# Substitutions in a nanobody designed against acetone carboxylase subunit gamma

Target, bacterial acetone carboxylase subunit gamma: MNIPGEDRTQCDVCSSLSESEYGYSKYGWPDHDVDLPDAAGSLVMVKDLKPLSERKLQLWRCPGCGAWFLYTTDYEYLTNGTEDEQFLTRLSEEEAAEYLNRPEAP

Starting nanobody: QVQLVESGGGLVQAGGSLRLSCTASGYIFKVYSMAWYRQAPGKERELVAAISSGLYPTYADSVKGRFTISRDNTKNTVSLQMDSLKPEDTAVYYCNALVQLDGNTGVEEFWGQGTQVTVSS

The site comprised target strand residues V44, M45, V46 and R61, together with a helix carrying L100 and several loops. Binder Y32, A50, Y56, L98 and V107 covered its largely nonpolar surface, while framework Y37 and L47 met target P63. Salt bridges joined binder K30 to target E104 and binder E109 to target R61.

All structures and binding effects described here were computed, and none is an experimental finding. Numbering is sequential along each chain rather than by an antibody scheme, and all substitutions were in the binder.

## The CDRs against the strands and helix

The first variant carried S to Y at position 33, where the CDR1 serine had no lasting target contact. Its predicted binding outlook was strongly negative. No reliable pose emerged, so crowding by the much larger ring was only a possible explanation.

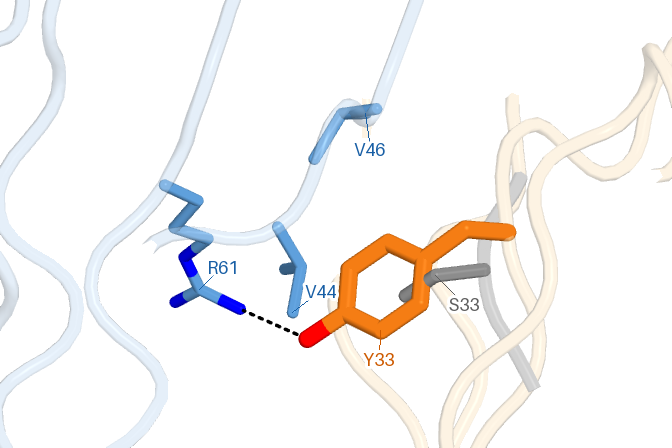
S to Y at position 33, with the old side chain in gray, the new in orange, and target V44, V46 and R61 in blue. The close-ups each come from a single predicted structure, whose polar contacts are dashed; the text follows the consensus of the predictions, so the two can differ.

In CDR3, Q to S at position 100 shortened a side chain that grazed target N101. Grafting it onto the running best loosened the modelled grip. The variant could not be placed with confidence; serine may have been too short to reach the helix.

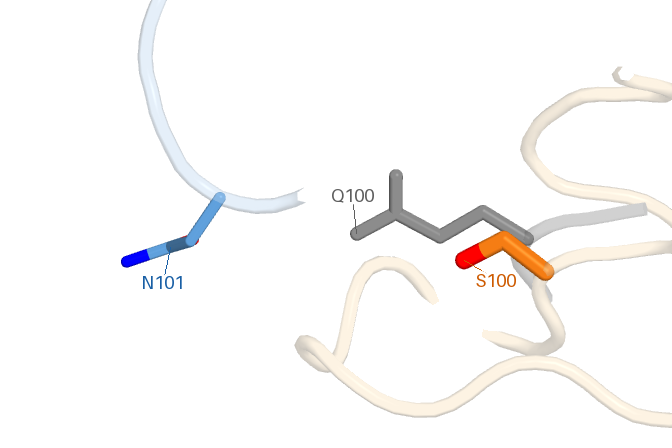
Q to S at position 100, with target N101.

Q to E at position 100 exchanged the same amide, beside target N101, for a carboxylate. Its predicted effect was to weaken binding greatly, and the pose was uncertain. Because glutamate is about the size of glutamine, the added charge or the lost hydrogen-bond donor was a likelier cause than fit.

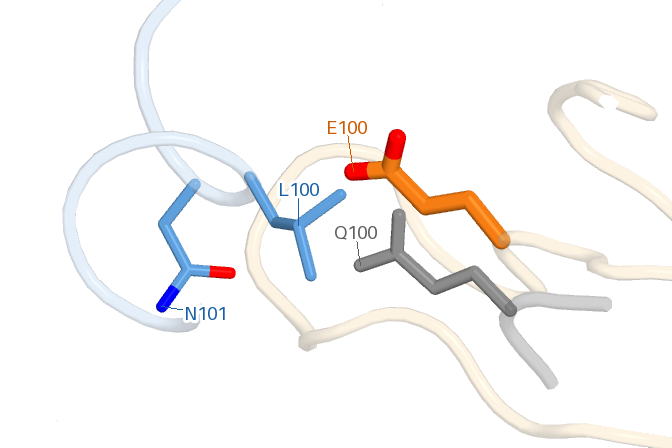
Q to E at position 100, with target L100 and N101.

The next variant concerned S to N at position 53, a CDR2 residue in marginal contact with target V46. It was predicted to hurt binding. No dependable complex was obtained, and the slight original contact did not explain the loss.

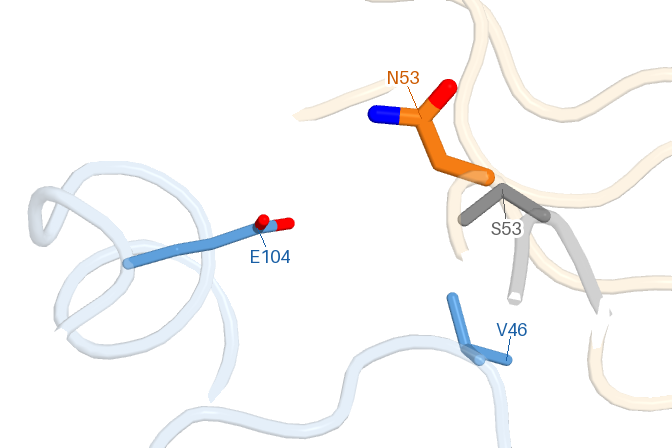
S to N at position 53, with target V46 and E104.

K to N at position 30 was combined with Y to Q at position 32. In CDR1, the lysine had paired with target E104, and the tyrosine had rested on target V46 and L100. The computed outlook was strongly negative, with no trustworthy pose. Losing either the charge pair or the aromatic packing could have been responsible.

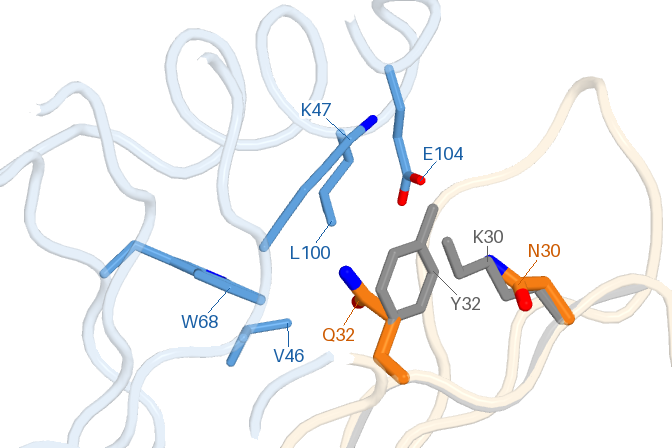
K to N at position 30 and Y to Q at position 32, laid onto the earlier pose, with target V46, L100 and E104.

L to Y at position 98 replaced a CDR3 leucine lying against target V46 and R61. Introduced into the running best, it sharply loosened the predicted grip. The new contacts could not be established, but a rigid ring with a polar tip may not have fitted the space that leucine occupied.

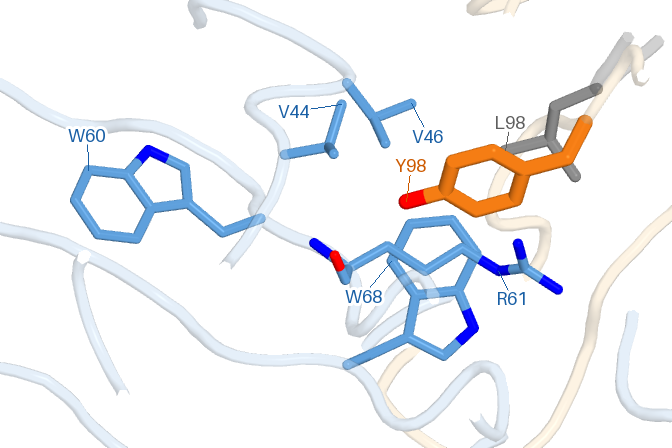
L to Y at position 98, laid onto the earlier pose, with target V46, R61 and W68.

## CDR3 around target R61 and N101

N to T at position 104 came with E to D at position 109. Binder N104 had made no persistent contact, whereas E109 had formed the salt bridge to target R61. The pair's predicted effect was to strengthen binding greatly, and this variant became the running best. Binder T104 likewise had no steady partner, and D109 kept the bridge. Aspartate, one methylene shorter, may have held the arginine with less flexibility, although neither substitution was tested alone.

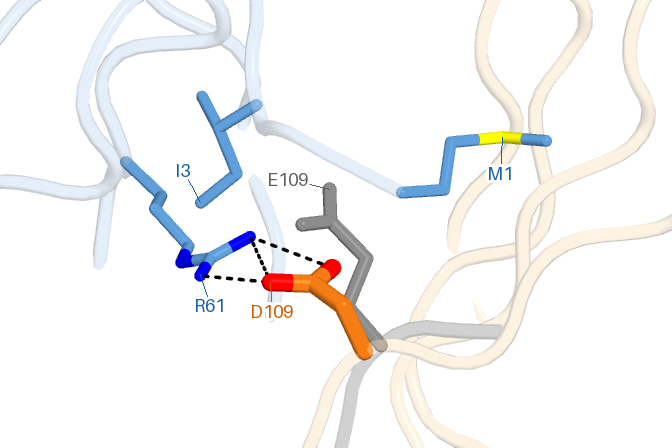
E to D at position 109, with target M1, I3 and R61.

Next came T to I at position 58 with L to I at position 98. In the running best, the CDR2 threonine contacted target V44, and the leucine contacted target V46, R61 and W68. The combination was predicted to hurt binding severely and gave no reliable pose. Branching nearer the backbone at position 98, or loss of the hydroxyl at position 58, could have disturbed the fit.

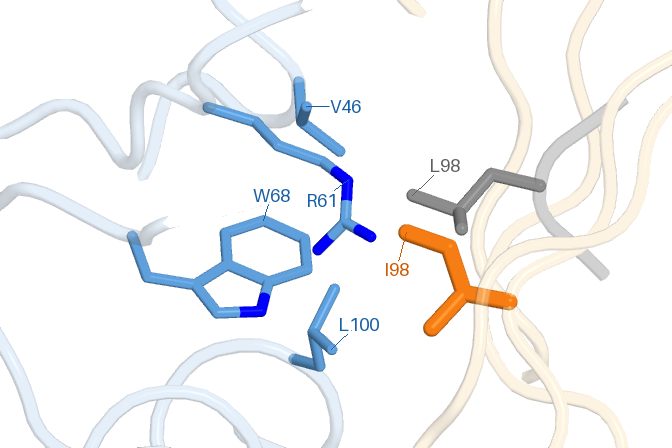
L to I at position 98, with target V46, R61, W68 and L100.

T to N at position 105 altered a CDR3 residue that brushed target N101. The predicted outlook was about neutral, and the substitution was not carried forward. Asparagine made only glancing contact with target A97 and N101, suggesting a peripheral position where either small polar residue served.

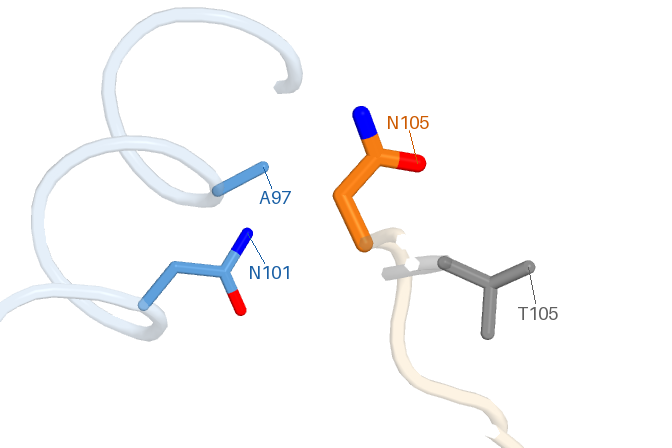
T to N at position 105, with target A97 and N101.

## The strand surface around target V46

G to Q at position 54 added a side chain where CDR2 had no stable target contact. Grafting it on improved the modelled grip, and the variant became the running best. The glutamine hydrogen-bonded to the backbone of target D48 and lay against target D48 and E104. A long, neutral amide probably suited this acidic spot because it could donate a hydrogen bond without being repelled.

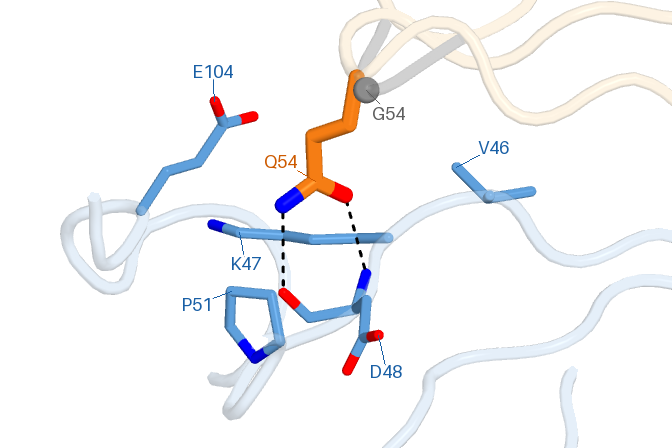
G to Q at position 54, with target K47, D48, P51 and E104.

L to Y at position 98 was then tested in this background, where the leucine sat against target R61 and W68. Its computed effect was again to weaken binding greatly, leaving the pose unresolved. The repeated result suggested that the position had little room for an aromatic ring.

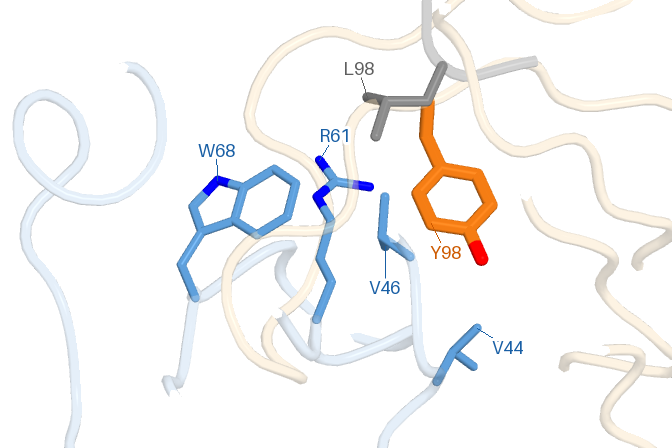
L to Y at position 98, laid onto the earlier pose, with target V44, V46, R61 and W68.

The following variant joined A to V at position 50 with S to H at position 52. These small CDR2 residues had contacted target V44 and V46, respectively. The pair was expected to hurt binding severely. No convincing placement was found; either larger side chain might have held the binder away from the strand.

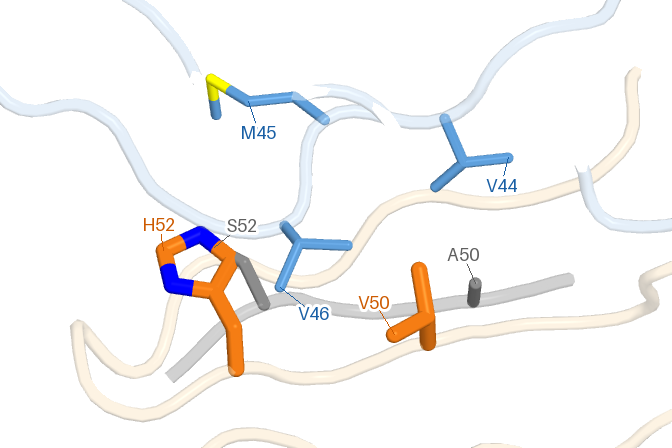
A to V at position 50 and S to H at position 52, with target V44, M45 and V46.

Q to D at position 54 was paired with D to R at position 102. The glutamine had engaged target D48 and E104, while the CDR3 aspartate had no regular partner. The predicted outlook was strongly negative. Binder D54 lost the backbone hydrogen bond and the packing, and placed a negative charge near target E104; binder R102 made no lasting contact. The changes at position 54 offered a plausible cause, although a contribution from the charge reversal at position 102 was not excluded.

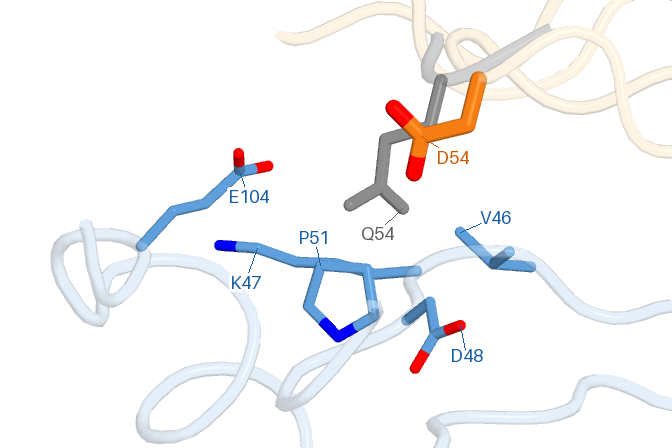
Q to D at position 54, with target K47, D48, P51 and E104.

S to I at position 53 accompanied Y to K at position 56. The serine had skimmed target E104, and the tyrosine had rested on target M45. Adding both to the running best greatly loosened its predicted grip. Binder I53 only grazed target V46 and E104, binder K56 still met target M45, and binder Q54 lost its packing against target E104. Isoleucine may have shifted the loop, or lysine may have covered the methionine less well than a ring.

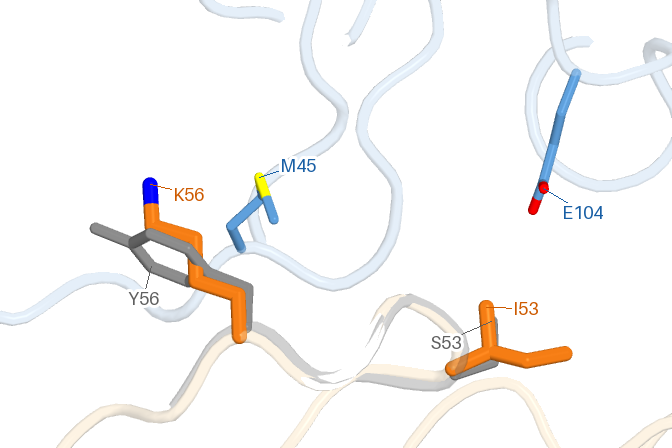
S to I at position 53 and Y to K at position 56, with target M45 and E104.

Y to F at position 56 removed only the hydroxyl from the ring on target M45. This left predicted binding about as it was, and tyrosine was retained. Phenylalanine kept the contact, implying that the ring mattered more than its hydroxyl, as is common in aromatic packing against methionine.

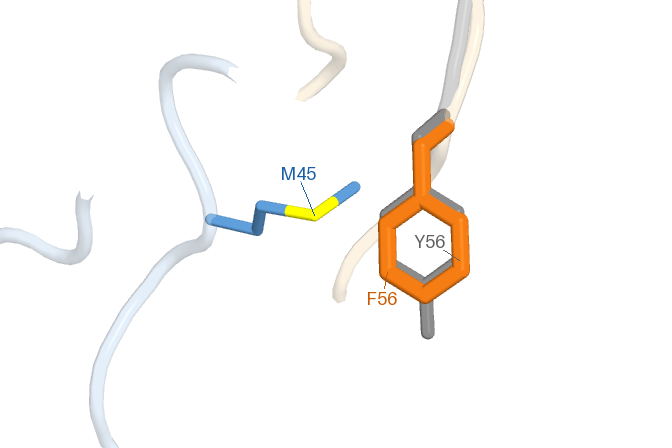
Y to F at position 56, with target M45.

## CDR2 at the strand and CDR3 at the helix

The next substitution was S to D at position 52, where the serine lay against target V46. It was predicted to hurt binding severely. The pose was uncertain, but a carboxylate beside valine would probably have shed water without gaining a compensating partner.

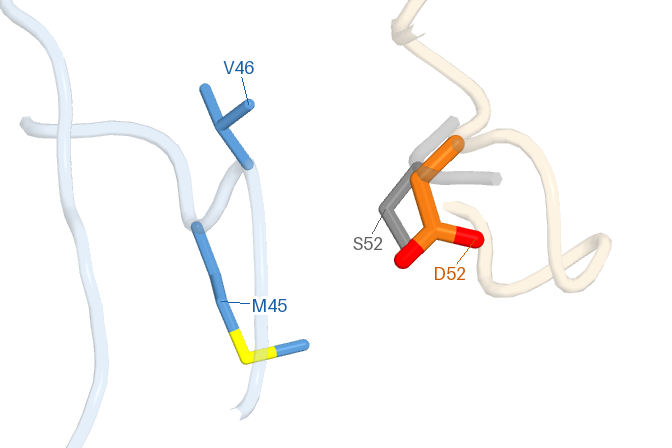
S to D at position 52, with target M45 and V46.

Q to I at position 100 replaced a glutamine that, in the running best, hydrogen-bonded to target N101. The computed outlook was strongly negative. Isoleucine made only faint contact with that asparagine and could not form the bond. Together with the serine and glutamate variants, this suggested a preference for a long, neutral, polar side chain.

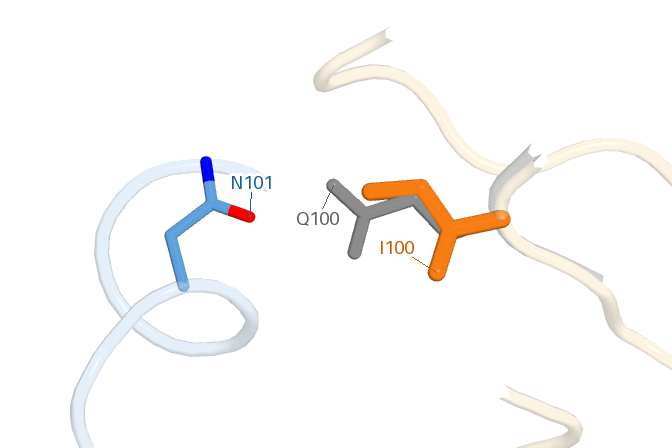
Q to I at position 100, with target N101.

S to D at position 52 was also combined with T to A at position 105. The serine had contacted target V46, and the threonine had lightly touched target N101. Grafting on both greatly loosened the modelled grip. Binder D52 lay against target M45 and V46, binder A105 still grazed target N101, and binder L98 regained contact with target V46. Binder Q54, however, lost its hydrogen bond and its packing on target D48 and E104. Aspartate alone had already caused a large predicted loss, so it probably sufficed here, perhaps by displacing CDR2.

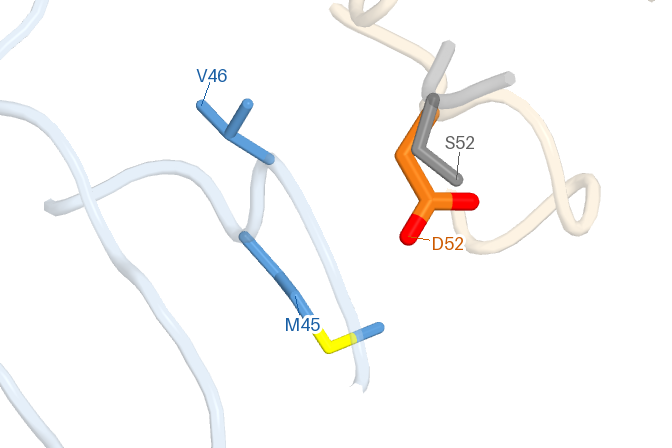
S to D at position 52, with target M45 and V46.

## The interface as a whole

The best design overall carried G to Q at position 54, N to T at position 104 and E to D at position 109. It was predicted to bind far better than the starting nanobody, and its interface was modelled with moderate confidence.

Final nanobody: QVQLVESGGGLVQAGGSLRLSCTASGYIFKVYSMAWYRQAPGKERELVAAISSQLYPTYADSVKGRFTISRDNTKNTVSLQMDSLKPEDTAVYYCNALVQLDGTTGVEDFWGQGTQVTVSS

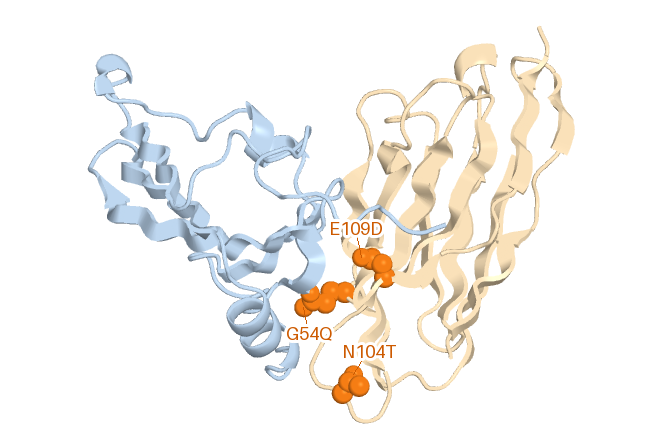
The final complex, with the target in pale blue, the binder in pale orange, and side chains differing from the start as orange spheres.

The predictions favored a close fit over the target's strands: leucine at binder position 98 against target R61 and W68, small residues at positions 50 and 52 over target V44 and V46, and an aromatic ring at position 56 on target M45. Binder Y32 and T58 extended this packing, although they, like A50, were changed only in pairs. Contacts from binder Y37 and L47 to target P63, and from binder V107 to target L100, persisted but were not tested.

Around this surface, the predictions favored glutamine at binder positions 54 and 100, hydrogen-bonded to the backbone of target D48 and to target N101, respectively. The best design also paired binder K30 with target E104 and binder D109 with target R61, though the benefit of D109 was never separated from that of T104. Position 105 accepted threonine or asparagine.

The models disfavored added bulk at binder positions 33 and 98 or among the small CDR2 residues 50, 52 and 53. They also disfavored negative charge at positions 52 and 100, and probably at position 54, which faced the acidic part of the site.